The target was a DNA-directed DNA polymerase from Actinomycetota. Its binding site was a largely helical surface, where alanines, valines and leucines formed a nonpolar patch bordered by charged residues and loops.

Target sequence: MAGVVEHLDGPGRPRASWPASGPRGMLRVMARSSAPARITIAFGAEGALVDAAVSDTVKAIRAQEPDAQKVTVVASSEDGGAAIRDAGAPTLFGDSTILLITGADGASDEVDEALRELITLESENVWLIVTHPGVVKGKNLMDTLRKAGAVQIECAALKKGQATLDYLARIAASQKRSIDPDALTALYDAIGQDLRLLSAAVSQLMSDVETNPIIAEDVRSYFGGVAEVSGFAISDAVWERRSVDAFRSLRWAMQSSDNVAVATVLALASGLRGIVRVAGVGAGASENEAAREAGVPPWKVKILRRQWSGWSGDQRRLAAAAVALADADGSLKGGVLEGSSLDPEQKRLALERLIIHTSGRGAEHRAGAR

The starting design was a 73-residue minibinder with three helices: MTIPEEAKEGFREALEAYKKSLRKKAKEEGDDDLSEEEDDALIREILREYRREVLERLEEIFPGEFDEFLDED

Modelled complex:
């Protein structure tokens, strides 16, 4: 299994039914890893897979065109047609544009027409990415894109259970890692059917666990018992702006397990996403409607709305907290400055800084620094 | 659904504050073997890489919500 350099380009490429949005699976399946398609369709209703497909495609384009600017157009928008035509127009300096069209099932007549015009121009400066949830509406436009040479990435919802576990195994395999079946089961039992969180957890495990394969004990160290309970408690305290409780919970948890840092970051990210999604739905929706639109369990909607109420008049601090969380996540993994993942004392300091920055009510004068 | 516009402005401000803080840290760790021009160029590259890294983490948390920030190199 040494070199996969030359013969992976052979005829009979695998269908897009493989999760092309996985960490490295897309590049291997395409065989043209250095030459992304000019037109890409992310097709299906699984948002985690759609987002991964878009992100991987943008990264592949920017590997060739580092300065390519991304323009996003919602297909149903009133100005979408004009935006598409503007993106397709020659630029003064020949700059490349990544044109992302989302929700193509809702394409207005103007957007539909503009896209059909765009693909006939065959501009070498435009990389087109289109997302479509896989419904009947908008099918003719997708057929037109396919005839124009679009590569389709399948983003259909994964069945619960084994199909999801198989997908997680393929994420690991794409990076030449493996996860024992009982480890995958342990992870699934700890998190449930949440493909975003499961994928994030696999990526984190691969970053932090040096041994191969990743075994069930590794997963239980990160997501079982004290670490899991502590992550939820710390996250709730942070998003409820209870800084003393958050700091105390972190100190107790870190004394009990070195893996609390991973569990805490994942819990904080999940909580933050839920707050923002519920805020976007608005207070007028029923709890069941809000849960569906926000992609959260119905029992969490009341909690998330209460947490949002503490931030709705302080959105600048909420944004600062999100950036601090992203920075802490990178630091724990060993970002550009660190070069390698932090040791336990460094992880503790990074999390303490995050909690102080995020949950403190007067922290804006001290915020922003790592 | 999308992030409220007021929050988007907050993200821009937070990213700039982060960049200023990192610039200070990088200058404090300066390299006496580099000319001022070489040091400034290195610092700009470090800031680009860190900004890109932070935005990649934000993209993982809020997919599709930070497209305009990713385009502002």
């Amino acid at each position: 299994m040494a070199g996969v350099v030359e013969h992976l380009d052979g005829p009979g490429r695998p269908r897009a039914s493989w999760p092309a949005s996985g960490p490295r699976g897309m590049l291997r399946v395409m065989a043209r890893s250095s030459a992304p398609a000019r037109i890409t369709i992310a097709f299906g209703a699984e948002g985690a897979l759609v987002d991964a497909a878009v992100s991987d495609t943008v990264k592949a384009i920017r590997a060739q065109e580092p300065d390519a600017q991304k323009v996003t157009v919602v297909a149903s928008s009133e100005d979408g047609g004009a935006a598409i035509r503007d993106a397709g127009a020659p630029t003064l300096f020949g700059d490349s544009t990544i044109l992302l069209i989302t929700g193509a099932d809702g394409a207005s007549d103007e957007v539909d027409e503009a896209l059909r015009e765009l693909i006939t121009l065959e501009s070498e400066n435009v990389w087109l990415i289109v997302t479509h949830p896989g419904v009947v509406k908008g099918k003719n436009l997708m057929d037109t894109l396919r005839k124009a040479g679009a590569v389709q990435i399948e983003c259909a919802a994964l069945k619960k259970g084994q199909a999801t576990l198989d997908y997680l195994a393929r994420i690991a395999a794409s990076q030449k890692r493996s996860i024992d079946p009982d480890a995958l089961t342990a992870l699934y039992d700890a998190i449930g059917q949440d493909l975003r969180l499961l994928s994030a957890a696999v990526s984190q495990l691969m970053s932090d666990v040096e041994t191969n394969p990743i075994i069930a004990e590794d997963v239980r160290s990160y997501f079982g018992g004290v670490a899991e309970v502590s992550g939820f408690a710390i996250s709730d305290a942070v998003w409820e702006r209870r800084s003393v409780d958050a700091f105390r919970s972190l100190r107790w948890a870190m004394q009990s397990s070195d893996n609390v840092a991973v569990a805490t970051v994942l819990a904080l990210a999940s909580g933050l996403r839920g707050i923002v999604r519920v805020a976007g739905v608005g207070a007028g929706a029923s709890e069941n409607e809000a849960a569906r639109e926000a992609g959260v369990p119905p029992w969490k909607v009341k909690i998330l709305r209460r947490q949002w109420s503490g931030w709705s008049g302080d959105q600048r601090r909420l944004a600062a907290a999100a950036v601090a969380l992203a920075d802490a996540d990178g630091s724990l993994k060993g970002g550009v400055l660190e070069g390698s993942s932090l040791d336990p004392e460094q992880k503790r300091l990074a999390l303490e800084r995050l909690i102080i920055h995020t949950s403190g009510r007067g922290a804006e004068h001290r915020a922003g620094a790592r | 659904m999308t992030i409220p516009e007021e929050a988007k402005e907050g993200f821009r401000e937070a990213l700039e504050a982060y960049k200023k803080s990192l610039r200070k840290k990088a200058k404090e760790e300066g390299d006496d073997d580099l000319s001022e021009e070489e040091d400034d160029a290195l610092i700009r590259e470090i800031l680009r890489e860190y900004r890109r890294e932070v935005l990649e983490r934000l993209e993982e948390i809020f997919p599709g919500e930070f497209d305009e920030f990713l385009d502002e190199d």

Nothing here was measured in a laboratory: all structures and binding effects were computational predictions.

## Step 1: Positions 3, 18, 63 and 70

The binder edits Ile3→Val, Tyr18→Phe, Pro63→Ala and Leu70→Val together gave a predicted loss against the starting design. Tyr18, in helix 1, had hydrogen-bonded to target Asp327, which phenylalanine's side chain cannot do; the other positions had little target contact. That bond may have mattered, but the variant could not be placed reliably, and it was dropped.

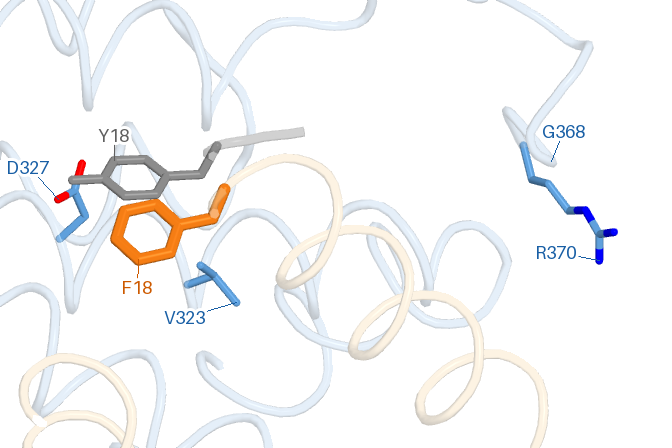
Tyr18→Phe near target Val323 and Asp327, with the old side chain gray, the new one orange and target residues blue. Here and below, any dashes link polar atoms that lie close in one sampled model; some don't hold up in repeat predictions, and the text doesn't count them.

## Step 2: Positions 7, 58, 61 and 62

Ala7→Asp, Leu58→Val, Ile61→Ala and Phe62→Val were predicted to weaken binding and were discarded. The last three original residues had covered target Ala322, Ala326, Ala269, Leu272 and Val276. Shrinking them plausibly uncovered this nonpolar surface, although the new binding geometry was uncertain.

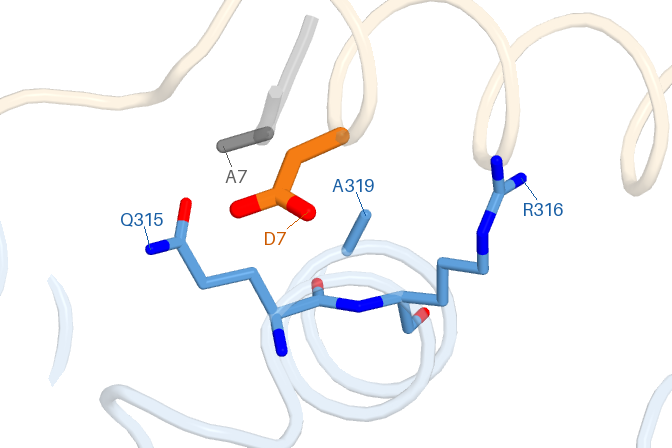
Ala7→Asp, overlaid on the earlier pose, near target Gln315, Arg316 and Ala319.

## Step 3: Positions 21, 53, 61 and 71

Ser21→His, Glu53→Phe, Ile61→Asp and Asp71→Glu were predicted to be harmful as a set. In helix 2, Glu53 had hydrogen-bonded to the backbone of target Val336, while Ile61 lay against target Ala269 and Arg273. Reversing their polar and nonpolar characters may have suited neither spot, but no dependable pose emerged to check this.

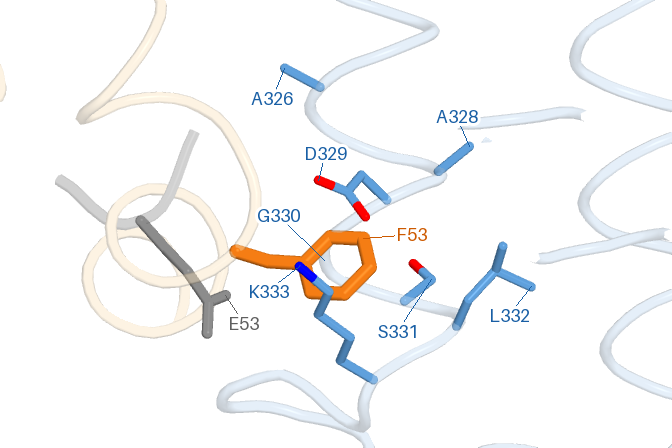
Glu53→Phe, overlaid on the earlier pose, near target Asp329, Gly330 and Lys333.

## Step 4: Position 11

Phe11→Leu alone lowered predicted affinity, so the starting design stayed. The ring had reached from helix 1 to target Ala319 and Ala322. Leucine may have filled that space less well, though its placement was unresolved.

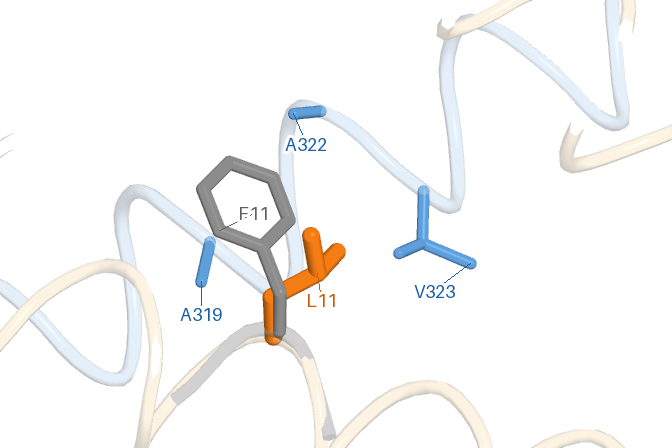
Phe11→Leu, overlaid on the earlier pose, with target Ala319, Ala322 and Val323.

## Step 5: Position 25

Lys25→Glu was predicted to be neutral and was not kept. This helix 1 lysine had no consistent partner, and glutamate met target Pro14, which offered no charge to pair with.

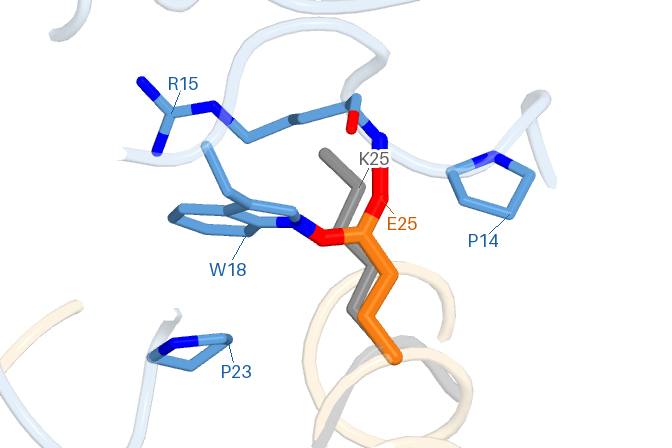
Lys25→Glu near target Pro14 and Arg15, with the old binder overlaid on the new pose.

## Step 6: Position 7

Ala7→Met produced a large predicted gain and became the running best. Alanine, early in helix 1, had offered only a backbone hydrogen bond to target Gln315. With the binder's pose shifted, methionine nestled among target Val276, Leu318 and Ala319. Its long, flexible side chain probably buried nonpolar surface that alanine could not reach.

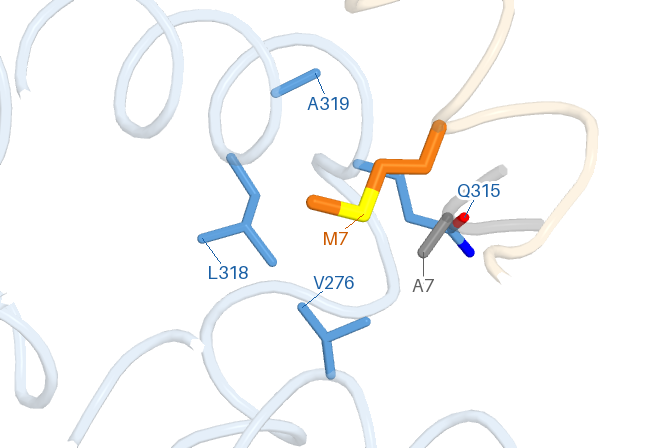
Ala7→Met with target Val276, Gln315, Leu318 and Ala319.

## Step 7: Positions 6, 14, 45 and 46

With Glu6→Gln, Ala14→Phe, Glu45→Arg and Ile46→Val, predicted affinity fell sharply, and the set was dropped. Binder Ala14 had sat against target Ala320 and Val323, where a bulky ring might not fit. However, binder Glu6 and Ile46 had also touched the target, at Gln315 and Trp18 respectively, and no reliable structure singled out a cause.

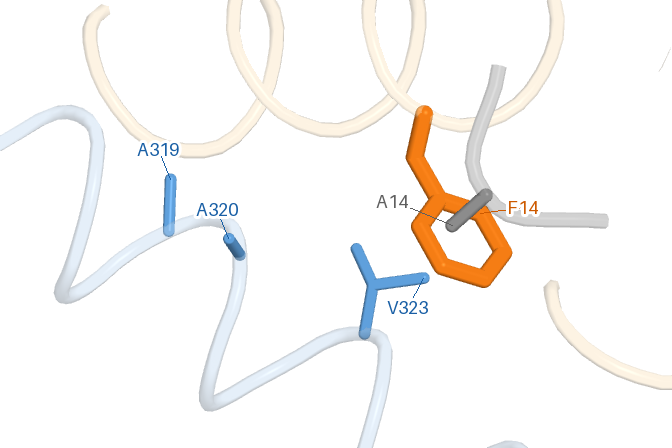
Ala14→Phe with target Ala319, Ala320 and Val323.

## Step 8: Position 50

Tyr50→Phe was predicted to be deleterious, so tyrosine stayed. Removing the hydroxyl cost this helix 2 residue its hydrogen bond to target Asp327, though the ring remained beside target Leu337. The pose moved, and binder Glu53 lost its bond to target Val336. The hydroxyl thus appeared to help position neighboring contacts too.

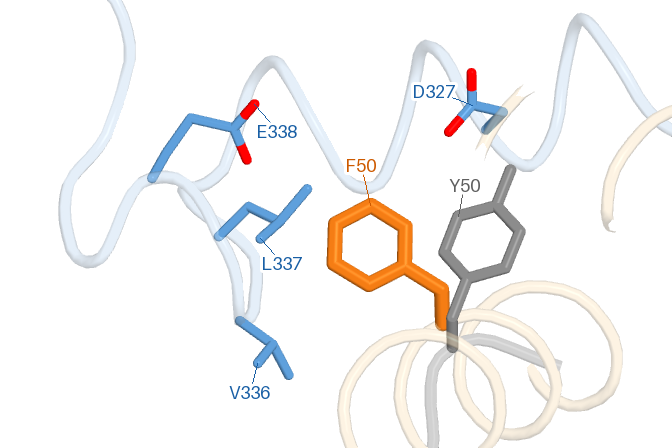
Tyr50→Phe with target Asp327, Val336 and Leu337.

## Step 9: Positions 21, 46, 59 and 67

Ser21→Glu, Ile46→Leu, Glu59→Asp and Asp67→Gln were predicted to strengthen binding, and all entered the running best. Position 46, in helix 2, left target Trp18 and only grazed Val336 and Leu337. Position 67 gave up a salt bridge to target Lys70, while positions 21 and 59 had no lasting contacts before or after. A shifted pose settled binder Glu53 against target Val336, but the contacts did not clearly explain the gain.

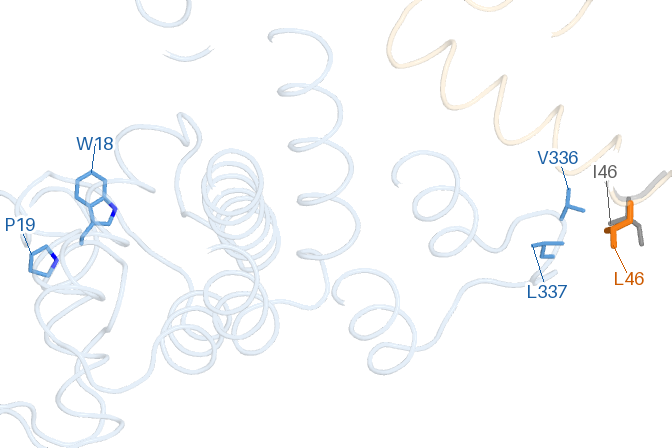
Ile46→Leu with target Trp18, Val336 and Leu337.

## Step 10: Position 7

Met7→Ser brought a predicted loss, and methionine was retained. Small, polar serine lost the contacts with target Val276, Leu318 and Ala319, merely brushing target Phe232 in a different binding pose. This supported the idea that the position needed nonpolar reach.

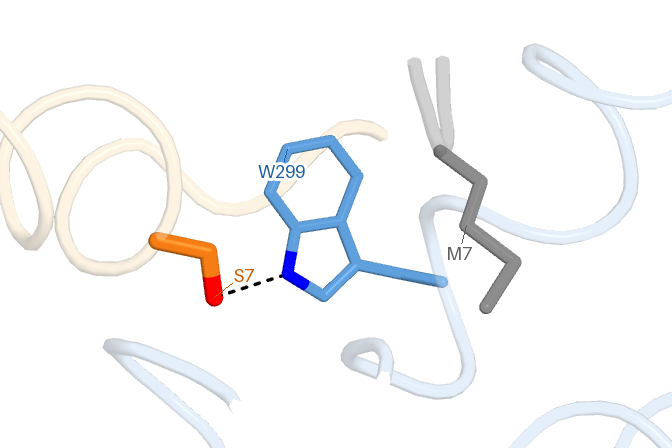
Met7→Ser near target Trp299, with the old binder overlaid on the new pose.

## Step 11: Position 2

Thr2→Val left predicted affinity about level and was not adopted. Although the pose shifted, neither residue in the binder's opening loop engaged the target consistently.

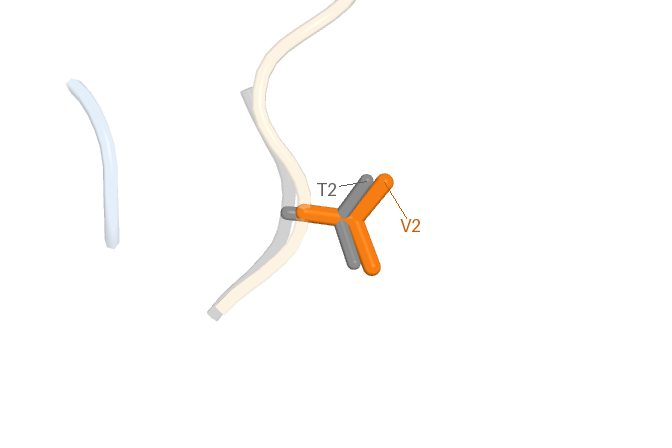
Thr2→Val, with the old binder overlaid on the new pose and no target residue near enough to draw.

## Step 12: Position 53

Glu53→Tyr was predicted to be strongly harmful and was rejected. Tyrosine still touched target Gly335 and Val336, but hydrogen-bonded to the backbone of Gly330 instead of Val336. Binder Glu49 also lost contact with target Val336. Glutamate's charge and shape probably suited this loop better than a rigid ring, and a replacement hydrogen bond did not compensate.

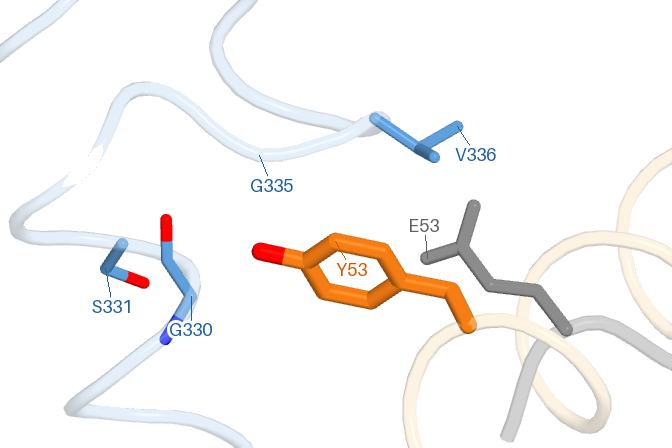
Glu53→Tyr with target Gly330, Gly335 and Val336.

## Step 13: Positions 11, 26, 60 and 67

Predicted affinity rose with Phe11→Ile, Ala26→Leu, Glu60→Leu and Gln67→Asp, making this the running best. Ile11 kept contact with target Ala319 and Val323 but not Ala322. In helix 1, where Ala26 had lacked a partner, leucine reached target Trp18 and made a backbone hydrogen bond to target Arg24. Leu60 preserved a backbone bond to target Arg273 while removing a negative charge near target Asp329. Asp67 restored the salt bridge to target Lys70.

The pose also shifted, pairing binder Glu53 with target Arg13. Added nonpolar contact and better charge matching could both have helped, but no edit was tested alone.

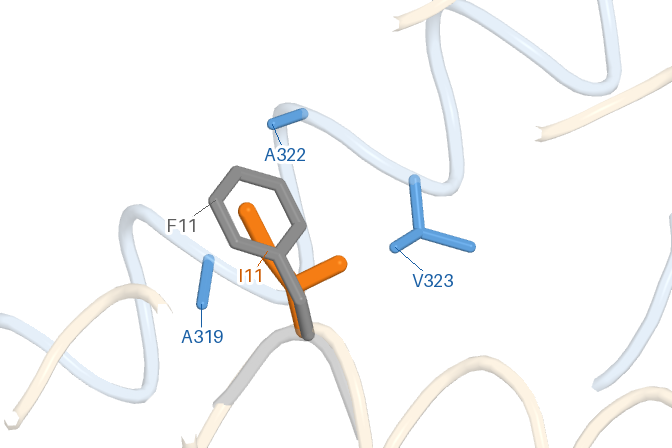
Phe11→Ile with target Ala319, Ala322 and Val323, the old binder overlaid on the new pose.

## Step 14: Position 70

Leu70→Gln was predicted to be harmless but offered no advantage, so leucine stayed. In helix 3, glutamine replaced leucine's packing against target Arg62 with a hydrogen bond. Binder Asp71 lost its salt bridge to that arginine, and binder Asp59 its bond to target Ser55, perhaps offsetting the new interaction.

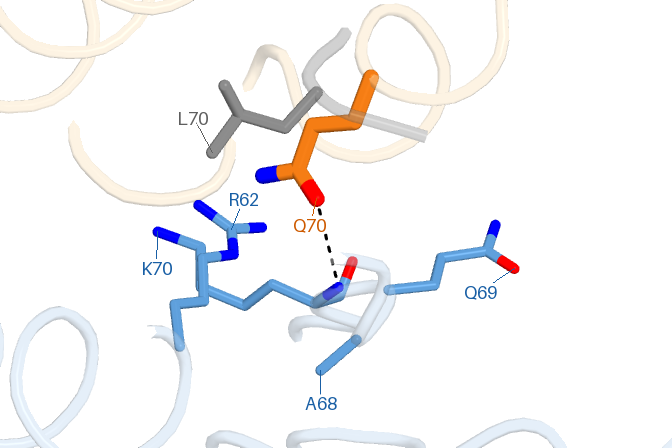
Leu70→Gln with target Arg62, Gln69 and Lys70.

## Step 15: Position 25

Lys25→Gln made little difference to predicted binding and was set aside. Lysine by now hydrogen-bonded to the backbone of target Pro11; glutamine instead leaned on target Arg15 and bonded to it through its own backbone. As in step 5, the position seemed tolerant of different polar residues.

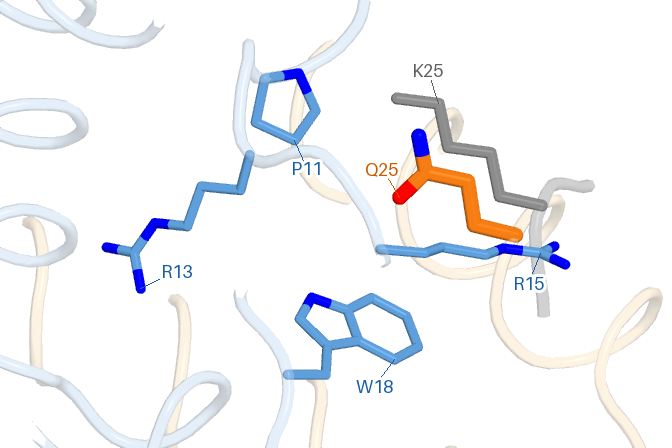
Lys25→Gln with target Pro11, Arg13 and Arg15.

## Step 16: Position 56

Glu56→Gln was predicted to be neutral, leaving the running best unchanged. This helix 2 glutamate had no regular partner and glutamine only skimmed target Lys59, suggesting that the charge mattered little.

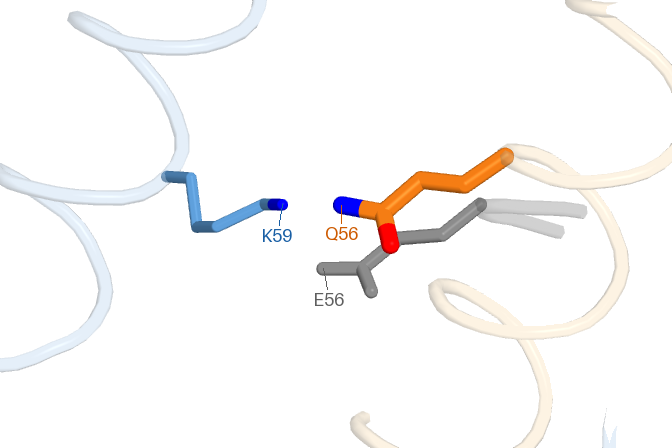
Glu56→Gln near target Lys59.

## What the predictions favored

The overall best design came from step 13, with a large predicted gain over the start. It carried Ala7→Met, Phe11→Ile, Ser21→Glu, Ala26→Leu, Ile46→Leu, Glu59→Asp and Glu60→Leu, and its interface was modelled with confidence.

Final sequence: MTIPEEMKEGIREALEAYKKELRKKLKEEGDDDLSEEEDDALIRELLREYRREVLERLDLIFPGEFDEFLDED

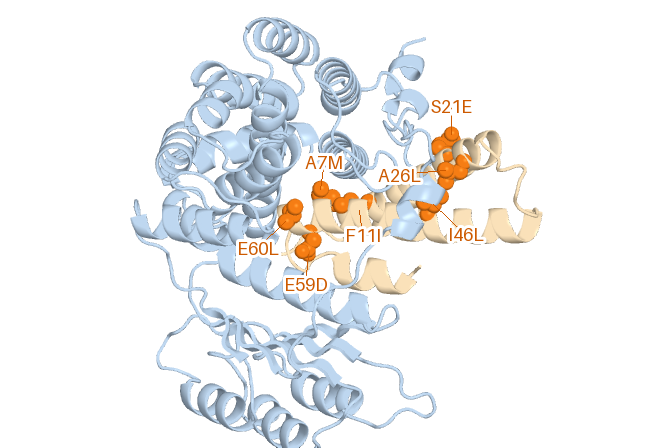
The final complex, with the target pale blue, the binder pale orange and side chains that differ from the start as orange spheres.

The predictions favored nonpolar coverage of the target's helices, most clearly by a long side chain at binder position 7 reaching target Val276, Leu318 and Ala319. Binder Ile11, Ala14, Leu15, Leu58, Ile61 and Phe62 completed that face. Shape or context seemed to matter at position 11, where leucine alone gave a predicted loss but isoleucine belonged to a favorable set.

Around this core, they favored specific polar partners: binder Tyr50 with its hydroxyl for target Asp327, and binder Glu53 for target Arg13 and the Val336 backbone. Leucines at binder positions 26 and 60 had support only as part of a group, and aspartate at 67 was ambiguous, since predicted gains accompanied both its removal and its return. Binder positions 2, 25, 56 and 70 tolerated the single edits tried.

The clearest binder changes to avoid were a small polar residue at 7, loss of the hydroxyl at 50 and an aromatic ring at 53. More tentatively, the predictions also disfavored bulk at 14 and smaller side chains at 58, 61 and 62.